# Designing a minibinder against an Aequorivita peptidylprolyl isomerase

The binder covers a largely helical surface of a peptidylprolyl isomerase from Aequorivita, where hydrophobic side chains lie among charged and polar ones.

Target sequence: MKKIASILILLLSISAFSQDPVFQKSNPKAEERAIEITNSYDLQLSLTEKQELLFQQKVAEFLIRRYKIESEFSGKEKLDLLYNLQREETAEMNDILTRPQMDVYKQVKPTIQPLETVEKE

Starting 68-residue minibinder: MREYLRYLMSLATPDEREYFNRLIRMYRRRKGGDGDDADPVAAMDDEDDIEFFAHFVRAHILRRLARQ

Computed backbone of the complex, before any changes:
């Protein structure tokens, strides 16, 4: 029961974002930031127009989830959740990028999207 | 390849189909084409684009099924 409950809690955390961001077009902060992030990657990846669009949309979707984690959690718990989120984002980029692009993406991701986003402080 | 994309779209949930159609419309508008809302799959005219979106749709659906 406890292990099943822990798995369900993890699945519910993912399912808490079950409402696809494509139906929530009203997050301009995430969209603006996703453009900046995508442009930074494009310098390294040479994205095609179709890749750029899908990449940017994926980044925006994951930014919305990141902002929610940042607003609800702190400290180690926040970092653990953000780590899992970035791993999920990385896995989903396989749907968009070629293998060589994917290798570079993983290589530059810690610089472009560091796990700790509170460096503004 | 268009017919294959349509087959894959038929395996998608209604929410996923709306998402994929929106992405295709957004892409076509970026290329300066018509952002036809009725049938974006029919509107695509570049075989490489159709193949790219088919790959993306297939991978997205398979990832959803693996998460269930």
């Amino acid at each position: 029961m406890k292990k099943i409950a822990s798995i369900l809690i993890l699945l519910l955390s993912i399912s808490a974002f079950s409402q696809d961001p494509v139906f929530q077009k009203s997050n301009p902060k995430a969209e603006e930031r996703a453009i900046e992030i995508t442009n930074s990657y494009d310098l390294q990846l040479s994205l095609t127009e179709k890749q750029e669009l899908l990449f940017q949309q994926k980044v925006a979707e994951f930014l919305i989830r990141r902002y929610k984690i940042e607003s609800e959690f702190s400290g180690k718990e926040k970092l653990d959740l953000l780590y899992n989120l970035q791993r999920e984002e990385t896995a989903e980029m396989n749907d968009i990028l070629t293998r060589p692009q994917m290798d570079v993406y993983k290589q530059v991701k810690p610089t472009i999207q560091p796990l700790e986003t509170v460096e503004k402080e | 390849m268009r017919e294959y994309l349509r087959y894959l779209m038929s395996l998608a949930t209604p929410d996923e189909r709306e998402y994929f159609n929106r992405l295709i419309r957004m892409y076509r508008r970026r290329k300066g084409g018509d952002g036809d809302d009725a049938d974006p799959v029919a509107a695509m005219d570049d075989e490489d684009d159709i193949e790219f979106f088919a790959h993306f749709v297939r991978a997205h659906i398979l990832r959803r099924l693996a998460r269930q």

Initially, the binder's second helix runs along target Leu53, Gln57 and Glu61, while its third covers target Lys50, Leu54, Asp95 and Ile96. All structures and binding outcomes here are computed predictions, and none comes from an assay.

Each step makes replacements in the template, the best design so far. Residues are the binder's unless marked as the target's.

## Step 1

Does M26Q+I50L weaken binding to the target?

Prediction: Yes, it does. Met26 in helix 2 lies against target Leu53 and Gln57, while Ile50 in helix 3 has no lasting contact. The variant cannot be placed reliably, leaving the cause open.

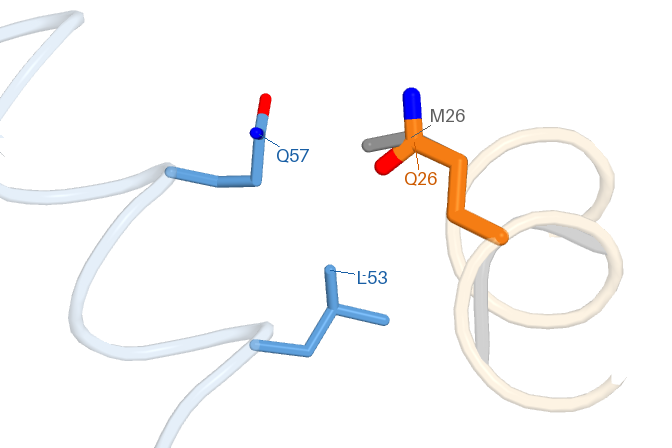
M26Q overlaid on the template's pose, with the old side chain gray, the new one orange, and target Leu53 and Gln57 blue. Each close-up shows one of several predicted models, with close polar atoms joined by dashes; some don't hold up in repeat predictions, and the text doesn't count them.

## Step 2

How would you describe the impact of Y27D+K31Y on binding?

Prediction: Negative, most likely. Tyr27 rests on target Glu49, Lys50 and Leu53, and Lys31 grazes that glutamate. No dependable pose emerges, but aspartate may sacrifice packing and repel target Glu49.

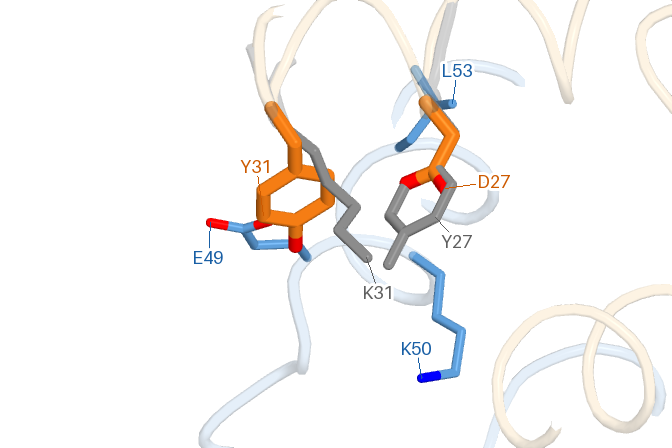
Y27D+K31Y overlaid on the template's pose, beside target Glu49, Lys50 and Leu53.

## Step 3

Does the E3A+F56N variant bind the target more tightly than the template?

Prediction: Yes, far more tightly, and it becomes the template. In helix 3, Phe56 touched target Leu54, Asp95 and Ile96. Asn56 keeps the first two contacts and hydrogen-bonds to the backbone of target Asp95. Phe52 now reaches target Ile96 and His55 meets target Asp95, although some contacts elsewhere disappear.

A small amide plausibly suits this spot because it can pair with backbone, which a phenyl ring cannot. Position 3 in helix 1 stays off the interface, but its contribution is not isolated.

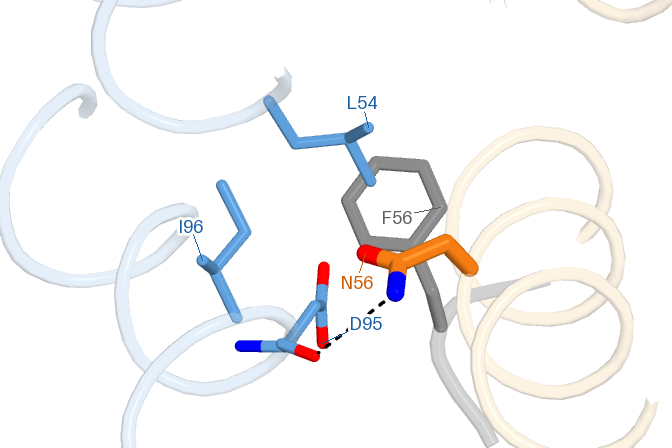
F56N beside target Leu54, Asp95 and Ile96.

## Step 4

Does M26L+Y27F make this a weaker binder?

Prediction: Yes, much weaker. Leu26 still meets target Leu53, and Phe27 still meets target Glu49 and Lys50, but Tyr19 loses its packing against target Glu61. The tyrosine hydroxyl at 27 may suit its charged surroundings, though the contacts hardly explain so large a drop.

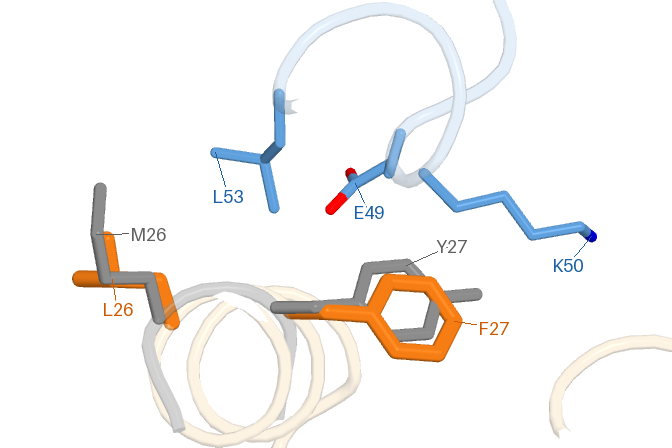
M26L+Y27F beside target Glu49, Lys50 and Leu53.

## Step 5

What is the impact of R30L+H55N on binding?

Prediction: Strongly negative, most likely. Arg30 leans on target Leu53, and His55 hydrogen-bonds to the backbone of target Asp95. The variant's placement is uncertain, and its shorter side chains may fall short of these partners.

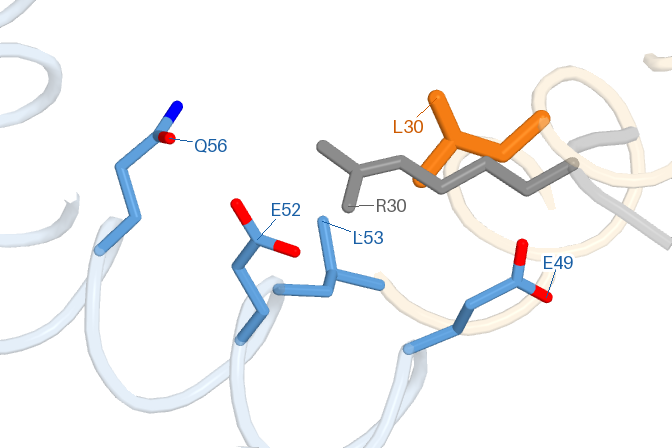
R30L near target Glu49, Glu52, Leu53 and Gln56.

## Step 6

Does the R30K+N56E variant bind more tightly than the template?

Prediction: No; binding is far weaker, with no convincing pose. Lysine keeps the positive charge beside target Leu53. Glutamate, however, cannot donate a hydrogen bond as Asn56 can, and may repel target Asp95.

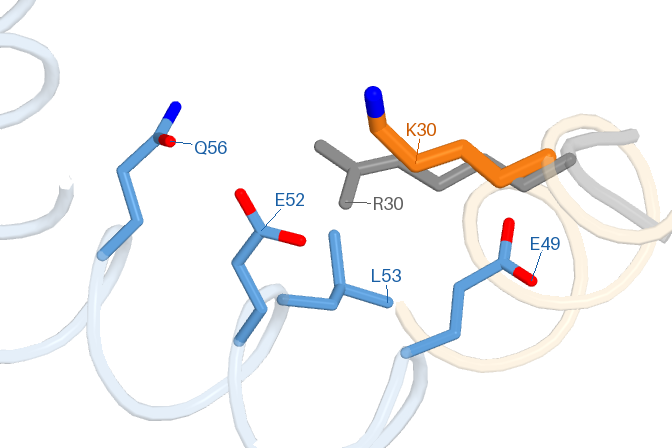
R30K overlaid on the template's pose, near target Glu49, Glu52, Leu53 and Gln56.

## Step 7

Does L23E+R63Q weaken binding?

Prediction: Yes, greatly. Leu23 sits against target Leu54 and Gln57, and Arg63 forms salt bridges with target Glu92 and Asp95. The variant has no reliable pose, perhaps because it puts charge into a packed site while removing a charge that had partners.

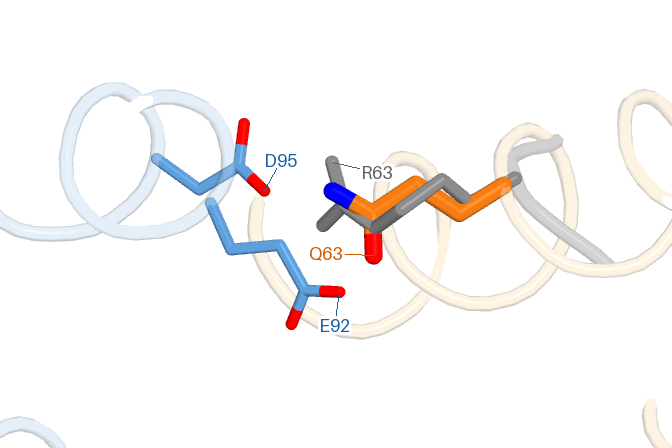
R63Q overlaid on the template's pose, beside target Glu92 and Asp95.

## Step 8

How does M26W+R30H affect binding?

Prediction: Very negatively, most likely. Met26 and Arg30 both lay flexible chains against target Leu53. Rigid rings may fit poorly there, although no trustworthy pose shows how.

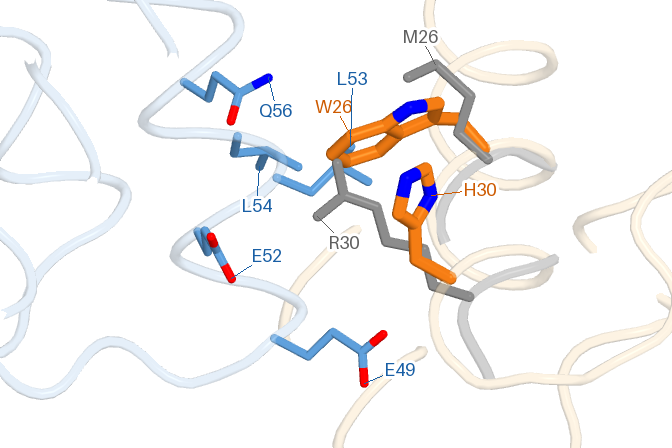
M26W+R30H overlaid on the template's pose, around target Leu53 and its neighbours.

## Step 9

Does the A59G+R67S variant hold the target more tightly than the template?

Prediction: No; binding is weaker. Ala59 nestles against target Asp95, which Gly59 only brushes, and position 67 has no lasting contact before or after. Glycine removes a methyl group and may also loosen helix 3.

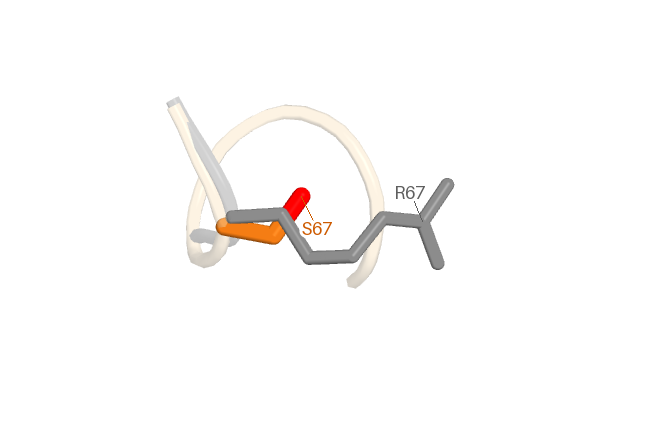
R67S, with the old binder overlaid on the new pose and no target residue near enough to draw.

## Step 10

Does F52Y+R67W make this a weaker binder?

Prediction: Yes, far weaker. Phe52 fits among target Lys50, Gln51, Leu54 and Ile96, while Arg67 has no regular partner. Burying a hydroxyl at 52 could be costly, but the pose is uncertain and the tryptophan may also matter.

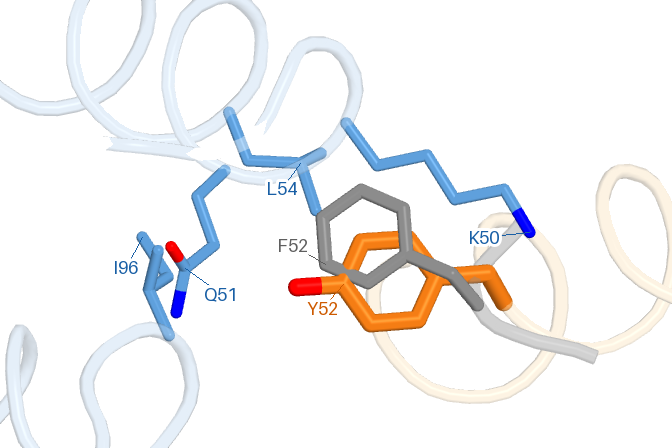
F52Y among target Lys50, Gln51, Leu54 and Ile96.

## Step 11

How would you describe the impact of M26Q+I50L on the present template's binding?

Prediction: Strongly positive, most likely, and this variant becomes the template. Gln26 lies against target Leu53 as methionine did, and position 50 remains off the interface. Asp15 gains contact with target Val22 and His55 makes a new hydrogen bond to target Asp95, while Tyr19 leaves target Gln57.

The same pair fared worse in step 1, so its effect depends on E3A+F56N. Those replacements may seat the binder differently, as the contacts at 26 and 50 do not explain the gain.

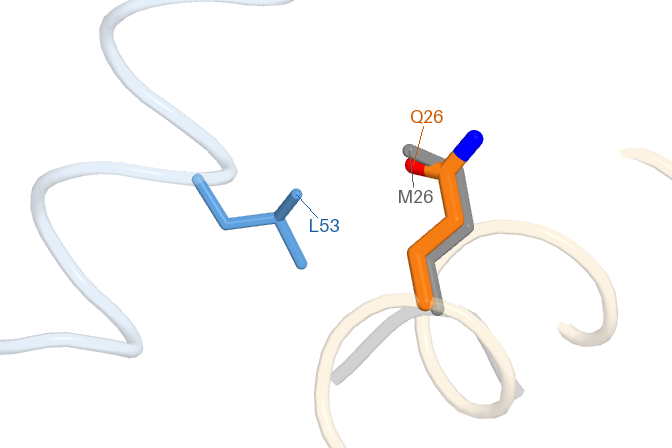
M26Q beside target Leu53.

## Step 12

Does the L23A+D48N variant bind more tightly than the template?

Prediction: No; binding is much weaker. Leu23 rested on target Gln57. In a shifted pose, Ala23 touches target Leu54, its backbone hydrogen-bonds to target Gln57, and Asp15 and Tyr19 lose target Val22. Position 48 skims target Lys50 either way. Leucine's bulk may keep helix 2 in position.

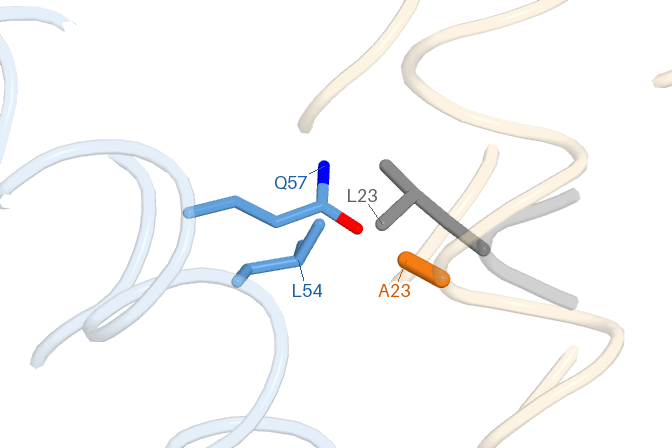
L23A beside target Leu54 and Gln57.

## Step 13

Does Q26W+R67W weaken binding?

Prediction: Yes, severely. Gln26 contacts target Leu53, and in this template Arg67 reaches target Gln19. Two bulky indoles may be hard to accommodate, and the variant finds no clear placement.

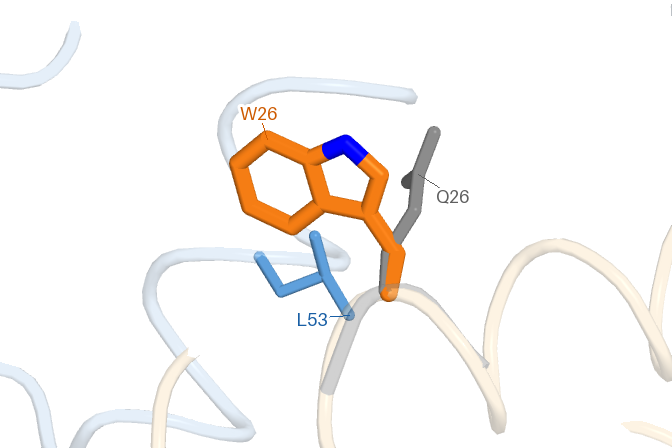
Q26W overlaid on the template's pose, beside target Leu53.

## Step 14

What impact does Q26L+R63N have on binding?

Prediction: A large negative one, most likely, with an unresolved pose. Leucine could still touch target Leu53, as in step 4, but short, neutral asparagine cannot reproduce Arg63's salt bridges to target Glu92 and Asp95.

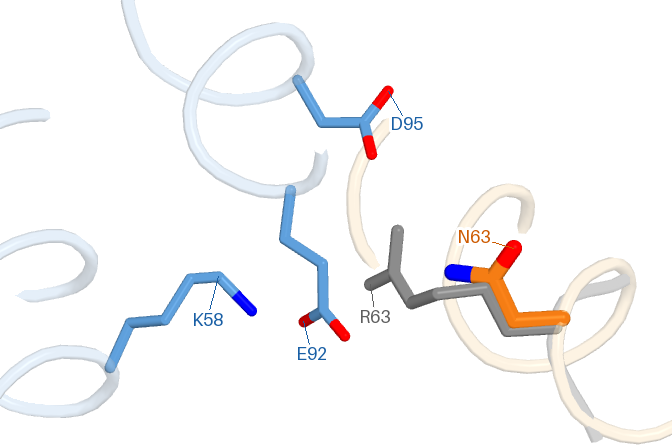
R63N overlaid on the template's pose, near target Lys58, Glu92 and Asp95.

## Step 15

Is the R30E+R64M variant a tighter binder than the template?

Prediction: No, a far weaker one. Arg30 lies on target Leu53, and Arg64 just grazes target Asp20. No firm pose results, but a negative charge at 30 may be repelled by target Glu49 and Glu52.

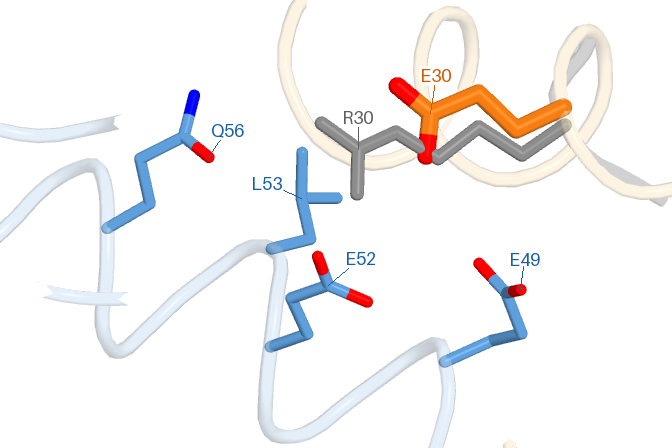
R30E overlaid on the template's pose, near target Glu49, Glu52, Leu53 and Gln56.

## Step 16

Does F52L+R63K make this a weaker binder?

Prediction: Yes, much weaker, and its placement is doubtful. Both replacements are conservative, yet leucine may underfill Phe52's site by target Leu54 and Ile96, and lysine may bridge target Glu92 and Asp95 less well than arginine's broad guanidinium group.

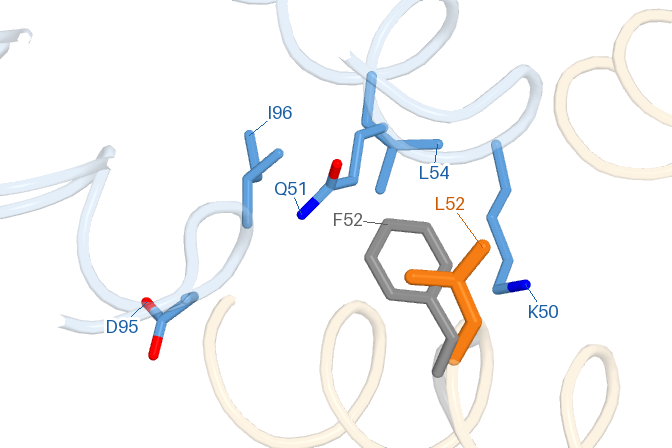
F52L overlaid on the template's pose, among target Lys50, Gln51, Leu54, Asp95 and Ile96.

## Step 17

How would you describe the effect of F53Q+R67L on binding?

Prediction: Sharply negative, most likely. Phe53 covers target Leu54, and Arg67 meets target Gln19. The variant lacks a dependable pose, possibly because it offers a polar group to the leucine and a hydrophobic one to the glutamine.

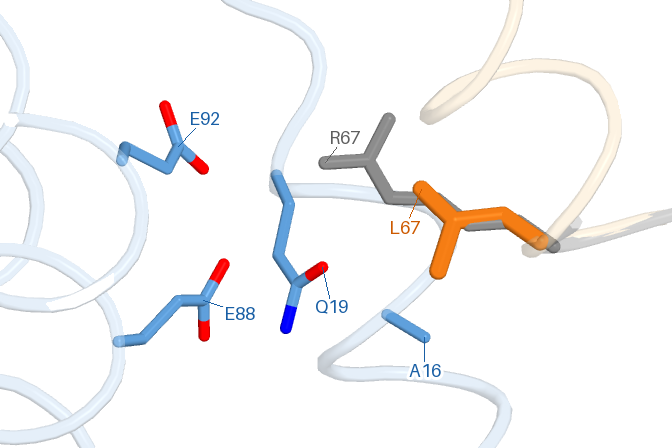
R67L overlaid on the template's pose, near target Ala16, Gln19, Glu88 and Glu92.

## Step 18

Does the G35D+H55R variant bind more tightly than the template?

Prediction: No, binding is essentially unchanged, and the template stays. His55 touches and hydrogen-bonds to target Asp95, whereas Arg55 bonds to that residue's backbone, perhaps an even trade. Loop position 35 stays clear of the target.

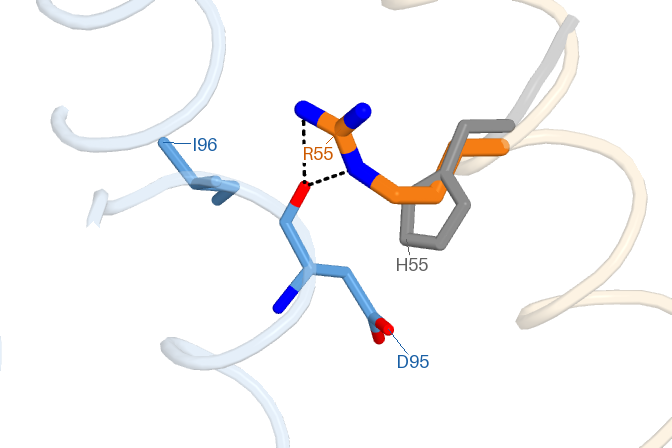
H55R beside target Asp95 and Ile96.

## Step 19

Does A38D+H60Y weaken binding?

Prediction: Yes, greatly. His60 hydrogen-bonds to target Asp20 and rests on target Pro21. Tyr60 bonds to target Lys58 instead, while Asp15 and Tyr19 lose packing against target Val22 and Glu61, respectively. The larger ring may unsettle this end of the interface. Loop position 38 makes no lasting contact in either design.

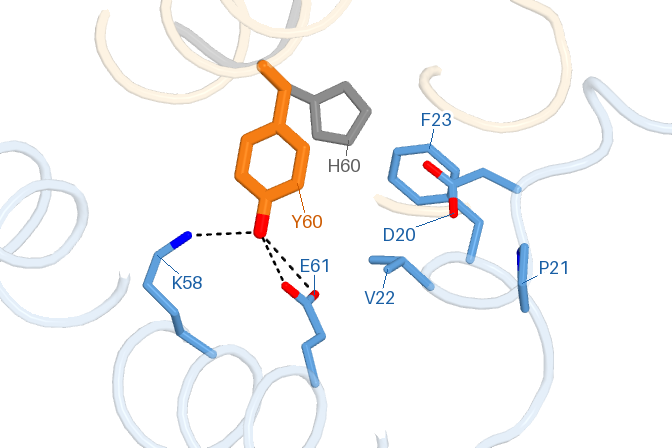
H60Y near target Asp20, Pro21, Lys58 and Glu61.

## The final design

The best design comes from step 11 and carries E3A+M26Q+I50L+F56N. It is predicted to bind far better than the start.

Final sequence: MRAYLRYLMSLATPDEREYFNRLIRQYRRRKGGDGDDADPVAAMDDEDDLEFFAHNVRAHILRRLARQ

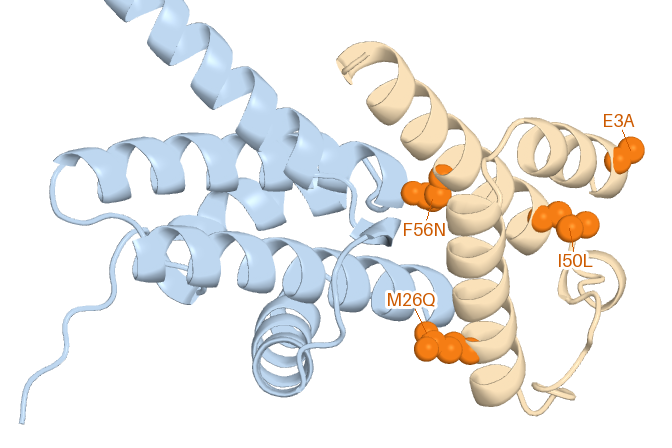
The final complex, with the target pale blue, the binder pale orange and side chains that differ from the start as orange spheres.

## What this target wants

Because the replacements come in pairs, preferences at single positions are inferences. On helix 3, the predictions favor phenylalanines at 52 and 53 over target Leu54, and a small hydrogen-bonding side chain at 56 for the backbone of target Asp95. Histidine or arginine at 55 and alanine at 59 meet that same aspartate, Arg63 bridges it and target Glu92, and His60 reaches target Asp20.

On helix 2, they favor Leu23 against target Gln57, Tyr27 by target Glu49 and Lys50, and flexible Gln26 and Arg30 over target Leu53, with the glutamine favored only alongside the other retained replacements. Asp15 and Tyr19, never varied, cover target Val22.

The predictions argue against acids at 23, 27, 30 or 56, leucine or tryptophan at 26, trimming 23 or 59, tyrosine at 60, and even conservative replacements of Phe52 or Arg63.